Designing a minibinder for a bacterial SDR oxidoreductase

The target was a bacterial NAD(P)-dependent oxidoreductase of the SDR family.

Target sequence: MFTSIAGRAVVVTGGSRGIGKGIAAVFACNGARVLITGRSEQDLAATAEELGVSYLAADVASKADCQLVAGCAADRLGGIDVLCANAGIFPDTRLADITEEDIDHVLGTNLKVTILSVQACLPLLARSGRGRVILTSSITGPITGYPGWTHYGASKAGQLGFMLPESPEAVS

Starting minibinder sequence: MIIEFFGKGRVRITLPNGPIDTLSIEADPDADFANDPDAPLYVVDADGEIYRIVARDLVAVLERFLQ

In silico complex, binder last:
């Protein structure tokens, strides 16, 4: 039986644990060629061994590291068919205690890593002819609204709803 | 690159040579998604439709998304 997953080149940022690891596992178990990234080489190596996937230690808040991720995907996977932009920070501050600076930091960081990783992978996604992007939100985002984690959900809603609506070319 | 936000988790990314389809996935950060096949997930497709699924269903969603 033909599957649309088999043989796909997949990059998962923040793929050593949590939802990123779960997504990487589904892809790998179904015949995709997967590259996971994150900041902890030790955690990545352990997860990569467990899943049978490639890894690269990289900080996708760095434009240069995002370019290294794309290059590694080209070299090891032969391209990129799917980018799962999962990396981001998860704040540990309750809503009642969050400061304006905390809000700015979370919103800025999570939006930045998404833009930079998509931007770096864009040539390969375009060359695929059927490139896809998966965005993750891991609590109280625009969909669920679970209690206790609303500032994380606001940062993910900001990624999805806050960007430059009047000047879209400004992000390219 | 143009990134368009339509609310409720719906996003479109447009390249010079056409749009890239996007899927949004939301999970509880405390859920053990990798090891709990019943962990709830919420998915928003490119048309803005919101689905509640469990982790074991993700493969079927991805197969459809990648077609």

All structures and outcomes described here were predicted by a model, and none was measured in an experiment.

The first candidate made the edits S24G+D28G+F65W in the starting binder, which served as the reference. S24, on the third strand, grazed target L135 and L160, and loop residue D28 grazed target I139. F65, on the helix, lay against target R132 and I134, with a hydrogen bond from its backbone to R132. The predicted effect was neutral, and the reference stayed. Tryptophan kept those contacts, suggesting room for a larger ring, while binder A27 lost its backbone hydrogen bonds to target S137 and I139.

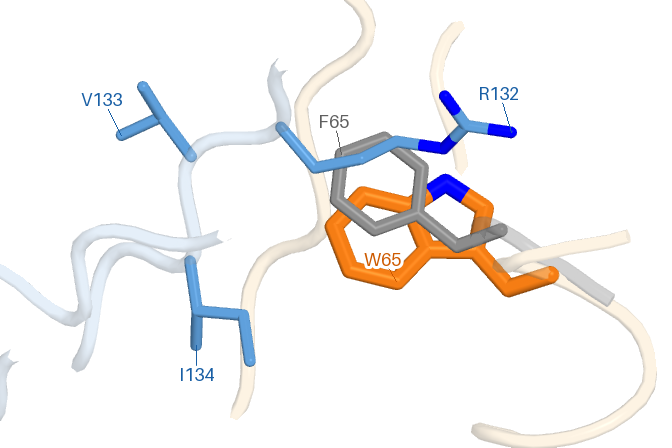
F65W is shown with the old side chain in gray, the new one in orange, and target R132, V133 and I134 in blue. In every panel, a dashed line is a polar contact in that particular model; a bond that most other predictions lack is treated as absent in the text.

Next came E63D, on the binder's helix, where glutamate touched target I5 and hydrogen-bonded through its backbone to target S4. The predicted effect was positive, making this the new reference. Aspartate kept that bond, traded I5 for target F2, and added hydrogen bonds to the backbone of target T3 and S4. Being one carbon shorter probably placed its carboxylate where this loop's backbone could reach it.

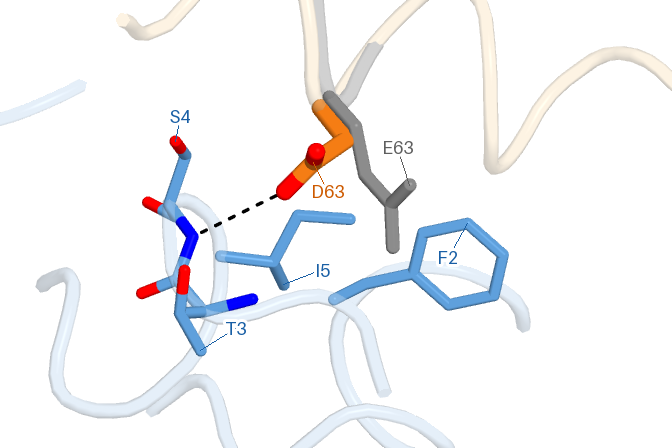
E63D is shown beside target F2, T3, S4 and I5.

L66N changed a leucine near the end of the binder's helix, nestled among target S4, I5, R8, F27, V82 and R132. Here the predicted effect was strongly negative, and leucine was retained. The binder could no longer be placed on the target with confidence, so there were no new contacts to read. A polar amide was probably a poor substitute among the hydrophobic side chains of I5, F27 and V82.

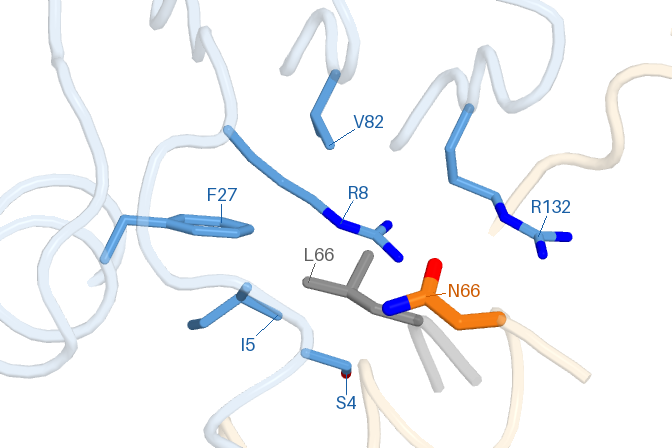
L66N is shown with target S4, I5, R8, F27, V82 and R132.

F33Y added a hydroxyl to a binder loop residue that rested on target I19. It had a positive predicted effect and was carried forward. Tyrosine still rested on I19, while binder E26 lost contact with target S137. The hydroxyl may have suited a partly exposed position, but the contacts did not explain the gain.

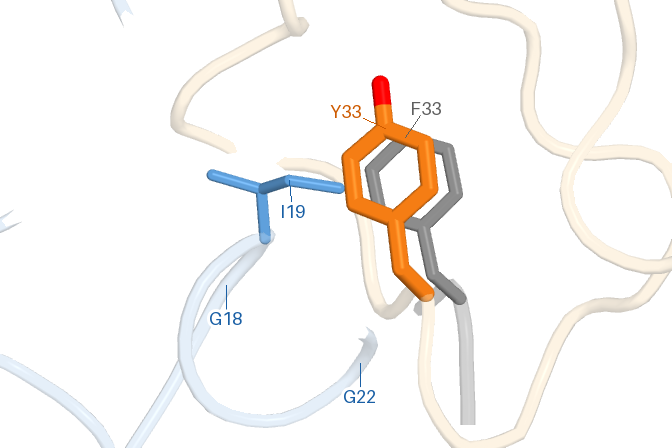
F33Y is shown near target G18, I19 and G22.

F65I replaced the ring on the binder's helix that now lay against target R132, V133 and I134. The predicted effect was negative, so phenylalanine stayed. Isoleucine kept the backbone hydrogen bond to R132 but packed only against I134, and the binder moved on the target. Since tryptophan had been tolerated alongside other edits, this surface seemed to prefer a broad aromatic ring to a compact, branched side chain.

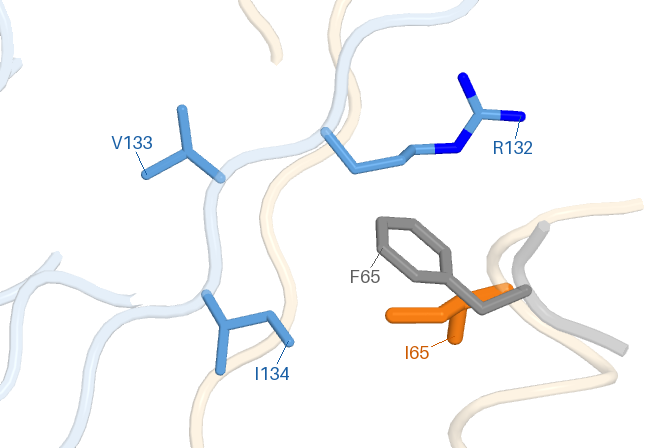
F65I is shown with target R132, V133 and I134.

On the binder's third strand, E26T replaced a glutamate that touched target I139 and I143. With a neutral predicted effect, it left the reference unchanged. Threonine kept I139, gave up I143 and formed a hydrogen bond to target S137, while binder D63 lost its bond to the backbone of target T3. The gain and losses may have cancelled out.

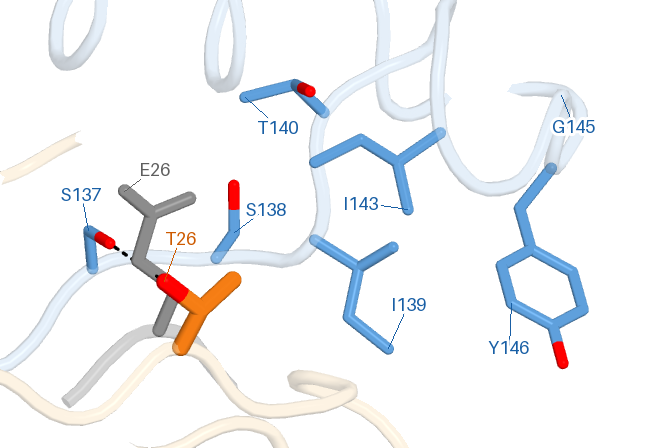
E26T is shown with nearby target residues, including S137, I139 and I143.

The same edit returned in G7P+E26T+Y42R. Binder G7, on the first strand, had no lasting contact with the target. E26 leaned on target I139 and I143, which Y42, on the binder's fourth strand, only brushed. The predicted effect was positive, and all three edits entered the reference. The binder repositioned, with T26 again bonding to target S137 and touching I139, while neither P7 nor R42 engaged the target consistently. Because E26T alone had been neutral, the gain apparently needed at least one of the other edits, perhaps through an effect on the binder's own shape.

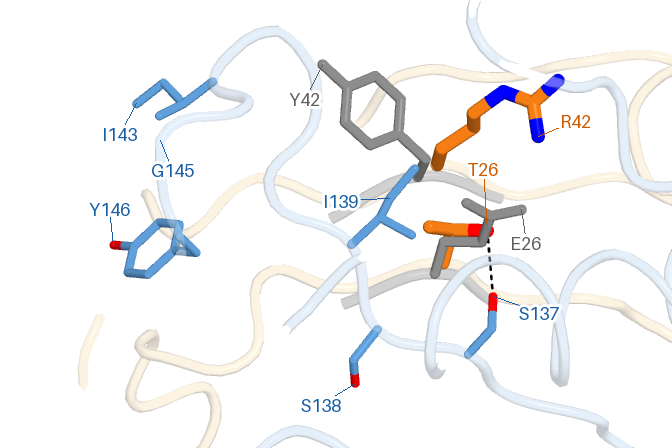
E26T+Y42R is shown with target residues including S137, I139 and I143.

D28S removed a charge from a binder loop position that skimmed target I139. Its predicted effect was neutral, and it was not kept. Serine made only glancing contact with target S138, I139 and I143. Elsewhere, binder F5 reached target L111, and binder T26 lost its hydrogen bond to target S137. As with the earlier glycine, little seemed to depend on this side chain.

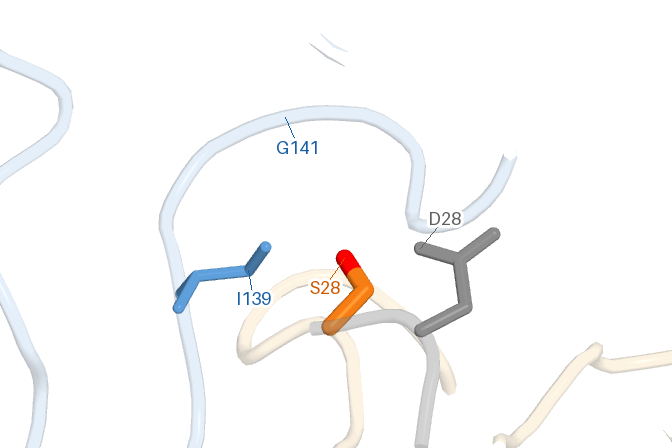
D28S is shown near target I139 and G141.

At the binder's N-terminus, M1I replaced a methionine lying on V118 and L122 of a target helix. The predicted effect came out neutral, so methionine remained. Isoleucine reached only V118. Binder L41 picked up target I19 as binder F5 lost target L160, exchanges that may have roughly balanced overall.

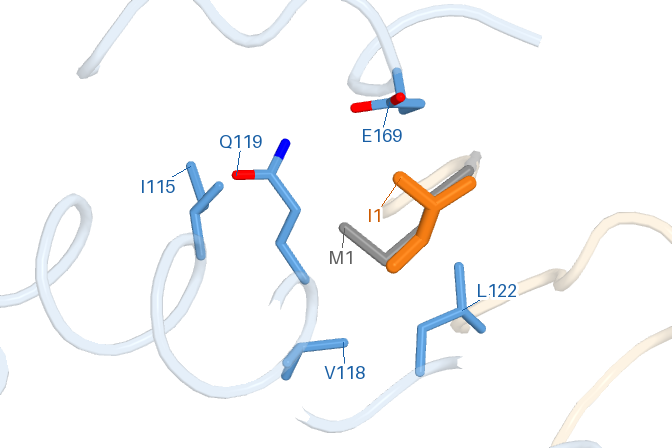
M1I is shown with target residues including V118, Q119 and L122.

S24V changed a serine on the binder's third strand that lightly touched target L135. This candidate became the reference, as its predicted effect was positive. Valine's contact with L135 was also light, but neighboring binder I25 gained target I23, while binder D21 and L66 each lost an interaction with target R132. Valine favors strand conformations, so it may have steadied the segment that paired with the target's backbone. That remained tentative, since glycine here had carried no net cost in the first combination.

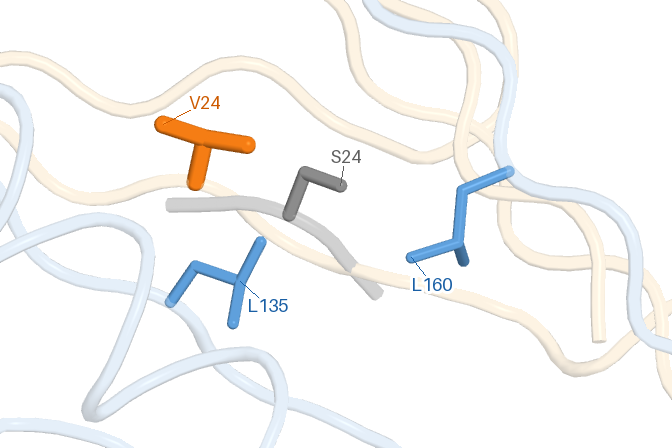
S24V is shown beside target L135 and L160.

L15F+N17F+A34E altered three binder loop residues. L15 sat against target L122, N17 grazed target A126, and A34 touched target K21. Together they had a negative predicted effect and were dropped. The binder settled differently, with F15 still on L122 and F17 finding no stable partner. E34 formed a salt bridge with K21 and a hydrogen bond to the backbone of target G18, but binder I25 lost target I19 and I23, and binder Y33 lost G18. The lost packing may have outweighed the new polar bonds, though no single edit could be blamed.

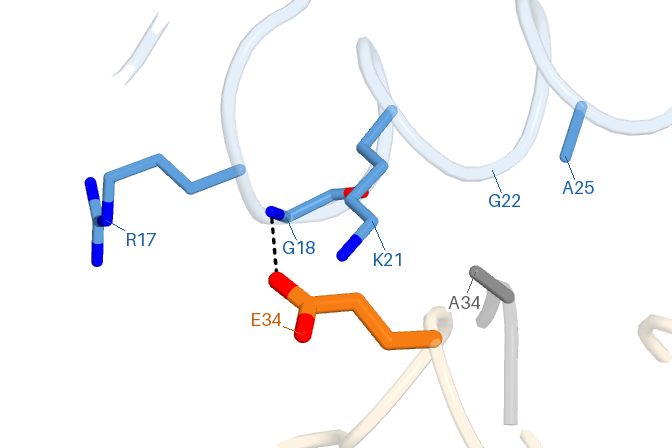
A34E is shown with target R17, G18, K21, G22 and A25.

I3F enlarged a residue on the binder's first strand that just reached target I115. The predicted effect was neutral, and the reference held. Phenylalanine made fuller contact with target I115 and V118, and binder M1 gained target Q119. The ring seemed to fit this hydrophobic helix face, and the contacts did not show why that brought no benefit.

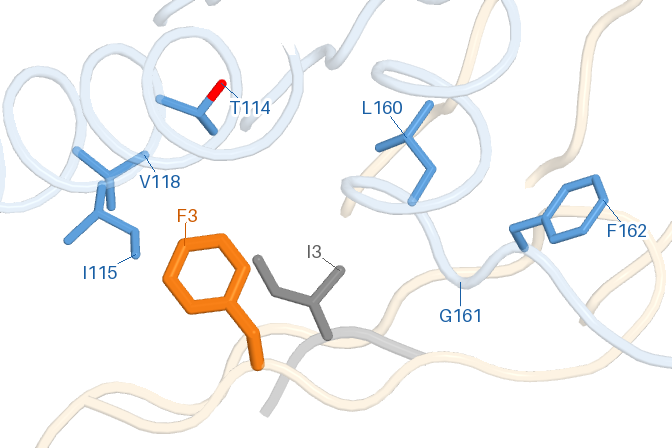
I3F is shown with target residues including I115, V118 and F162.

Further along that strand, F5Y added a hydroxyl to a ring resting against target L111 and L164. A negative predicted effect left phenylalanine in place. The binder shifted, and tyrosine held no persistent contact with the target. The likely reason was the cost of burying a hydroxyl against leucine side chains, which cannot hydrogen-bond to it. The same substitution had helped at binder position 33, a reminder of how much the surroundings matter.

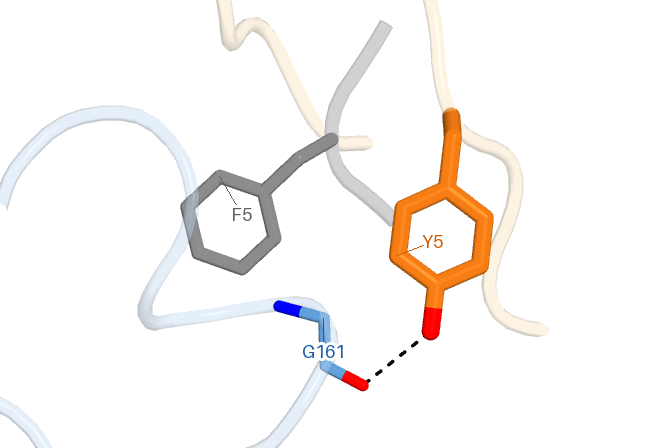
F5Y is shown near target G161, with the old binder overlaid on the new pose.

V24I+V59L+L66I exchanged similar hydrophobic residues. On the binder's third strand, V24 brushed target L135. On its helix, V59 touched target F2 and V26, and L66 occupied the site lined by target I5, F27 and V82. The combined predicted effect was negative, and none was kept. In an altered pose, I24 pressed closer to L135, L59 traded F2 for target N30, and I66 lost I5 and V82. Those last losses fitted the idea, raised by L66N, that this site suited leucine particularly well, but the three edits were not tested separately.

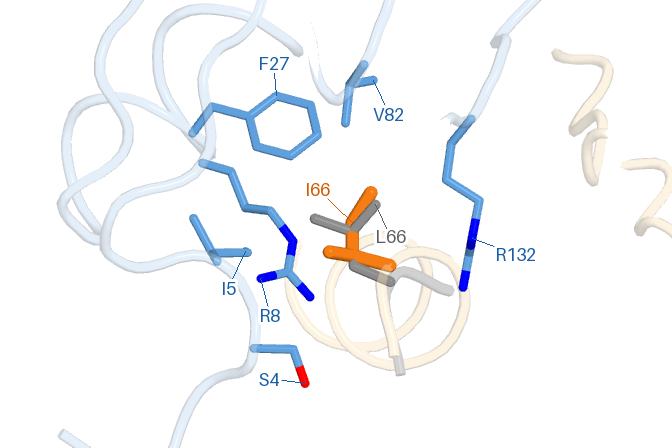
L66I is shown with target S4, I5, R8, F27, V82 and R132.

E4M replaced a glutamate on the binder's first strand that had no regular partner on the target. The predicted effect proved negative, and glutamate stayed. Methionine reached target L160, but the binder moved, and its M1, V11 and I20 lost contact with target V118, L135 and G131, respectively. The new hydrophobic contact may have drawn the binder away from a better overall fit.

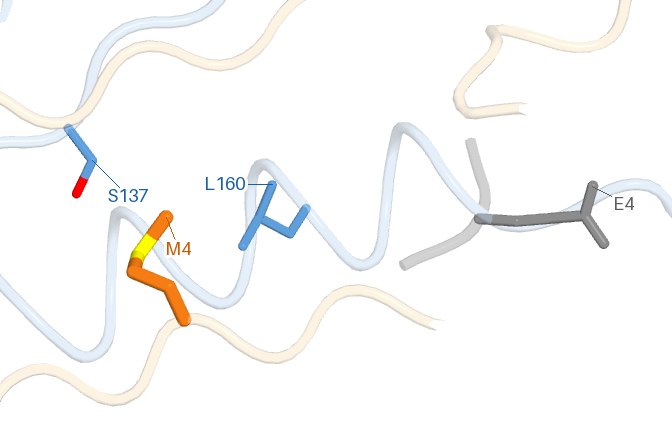
E4M is shown near target S137 and L160, with the old binder overlaid on the new pose.

In the loop after the binder's third strand, P29L replaced a proline that touched target S138. This had a neutral predicted effect and was set aside. Leucine contacted target I89, S138 and T140, and its backbone hydrogen-bonded to target R17 and I139. Unlike proline, leucine has a backbone NH to donate, which may have helped. However, the binder repositioned and its T26 lost both target S137 and I139, possibly offsetting the gains.

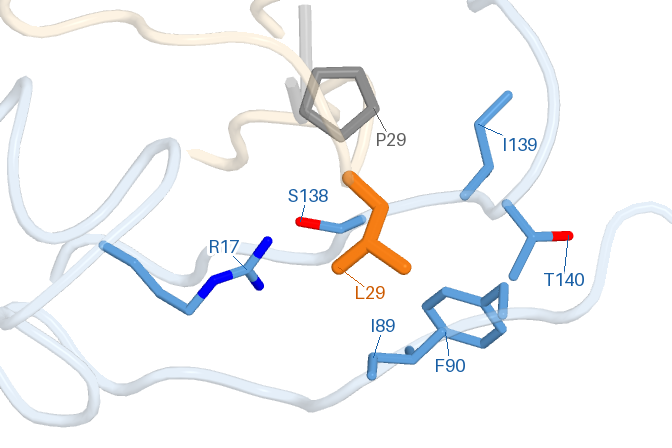
P29L is shown with target R17, I89, F90, S138, I139 and T140.

I2T put a polar side chain on the binder's first strand, where isoleucine had no sustained target contact in the reference. The predicted effect was neutral, and the edit was not adopted. The binder's placement changed, but threonine found no lasting partner either, suggesting that this position contributed little to the interface.

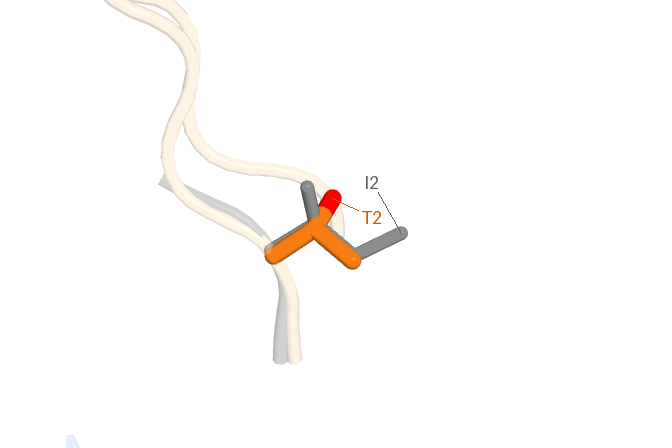
I2T is shown with the old binder overlaid on the new pose and no target residue close enough to draw.

The best design overall was the reference established by S24V, which carried G7P+S24V+E26T+F33Y+Y42R+E63D. Relative to the start, the predicted effect was strongly positive, and the interface was modelled with confidence.

Final sequence: MIIEFFPKGRVRITLPNGPIDTLVITADPDADYANDPDAPLRVVDADGEIYRIVARDLVAVLDRFLQ

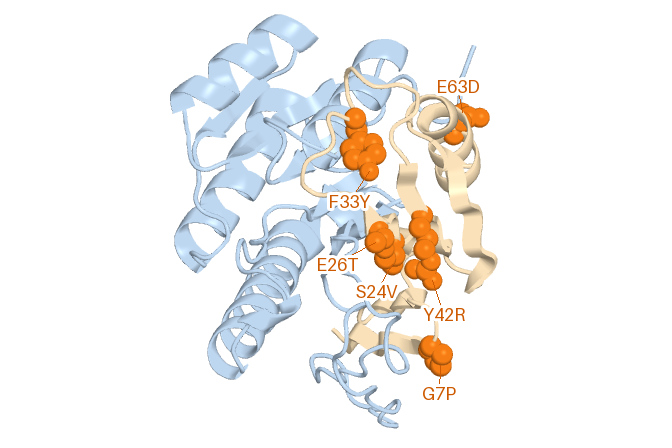
The final complex is shown with the target in pale blue, the binder in pale orange, and side chains that differ from the start as orange spheres.

For this target, the predictions favored a binder whose D21, L23, I25 and A27 paired backbone to backbone with target V133, L135, S137 and I139. Along that stretch, valine was preferred to serine at binder position 24, and hydrophobic I25 lay against target I19 and I23. On the binder's helix, they favored a short aspartate at 63 for the target's N-terminal backbone, an aromatic ring at 65 against target R132 and I134, and leucine at 66 among target I5, F27 and V82. Binder position 33 did better with tyrosine, whereas position 5, facing target L111 and L164, did better with phenylalanine.

The predictions argued most strongly against polar asparagine at binder position 66, and also against a hydroxyl on F5, loss of the ring at 65 and methionine at 4. They gave no reward for a new salt bridge or hydrophobic contact in candidates where it came with a displaced binder and the loss of established packing.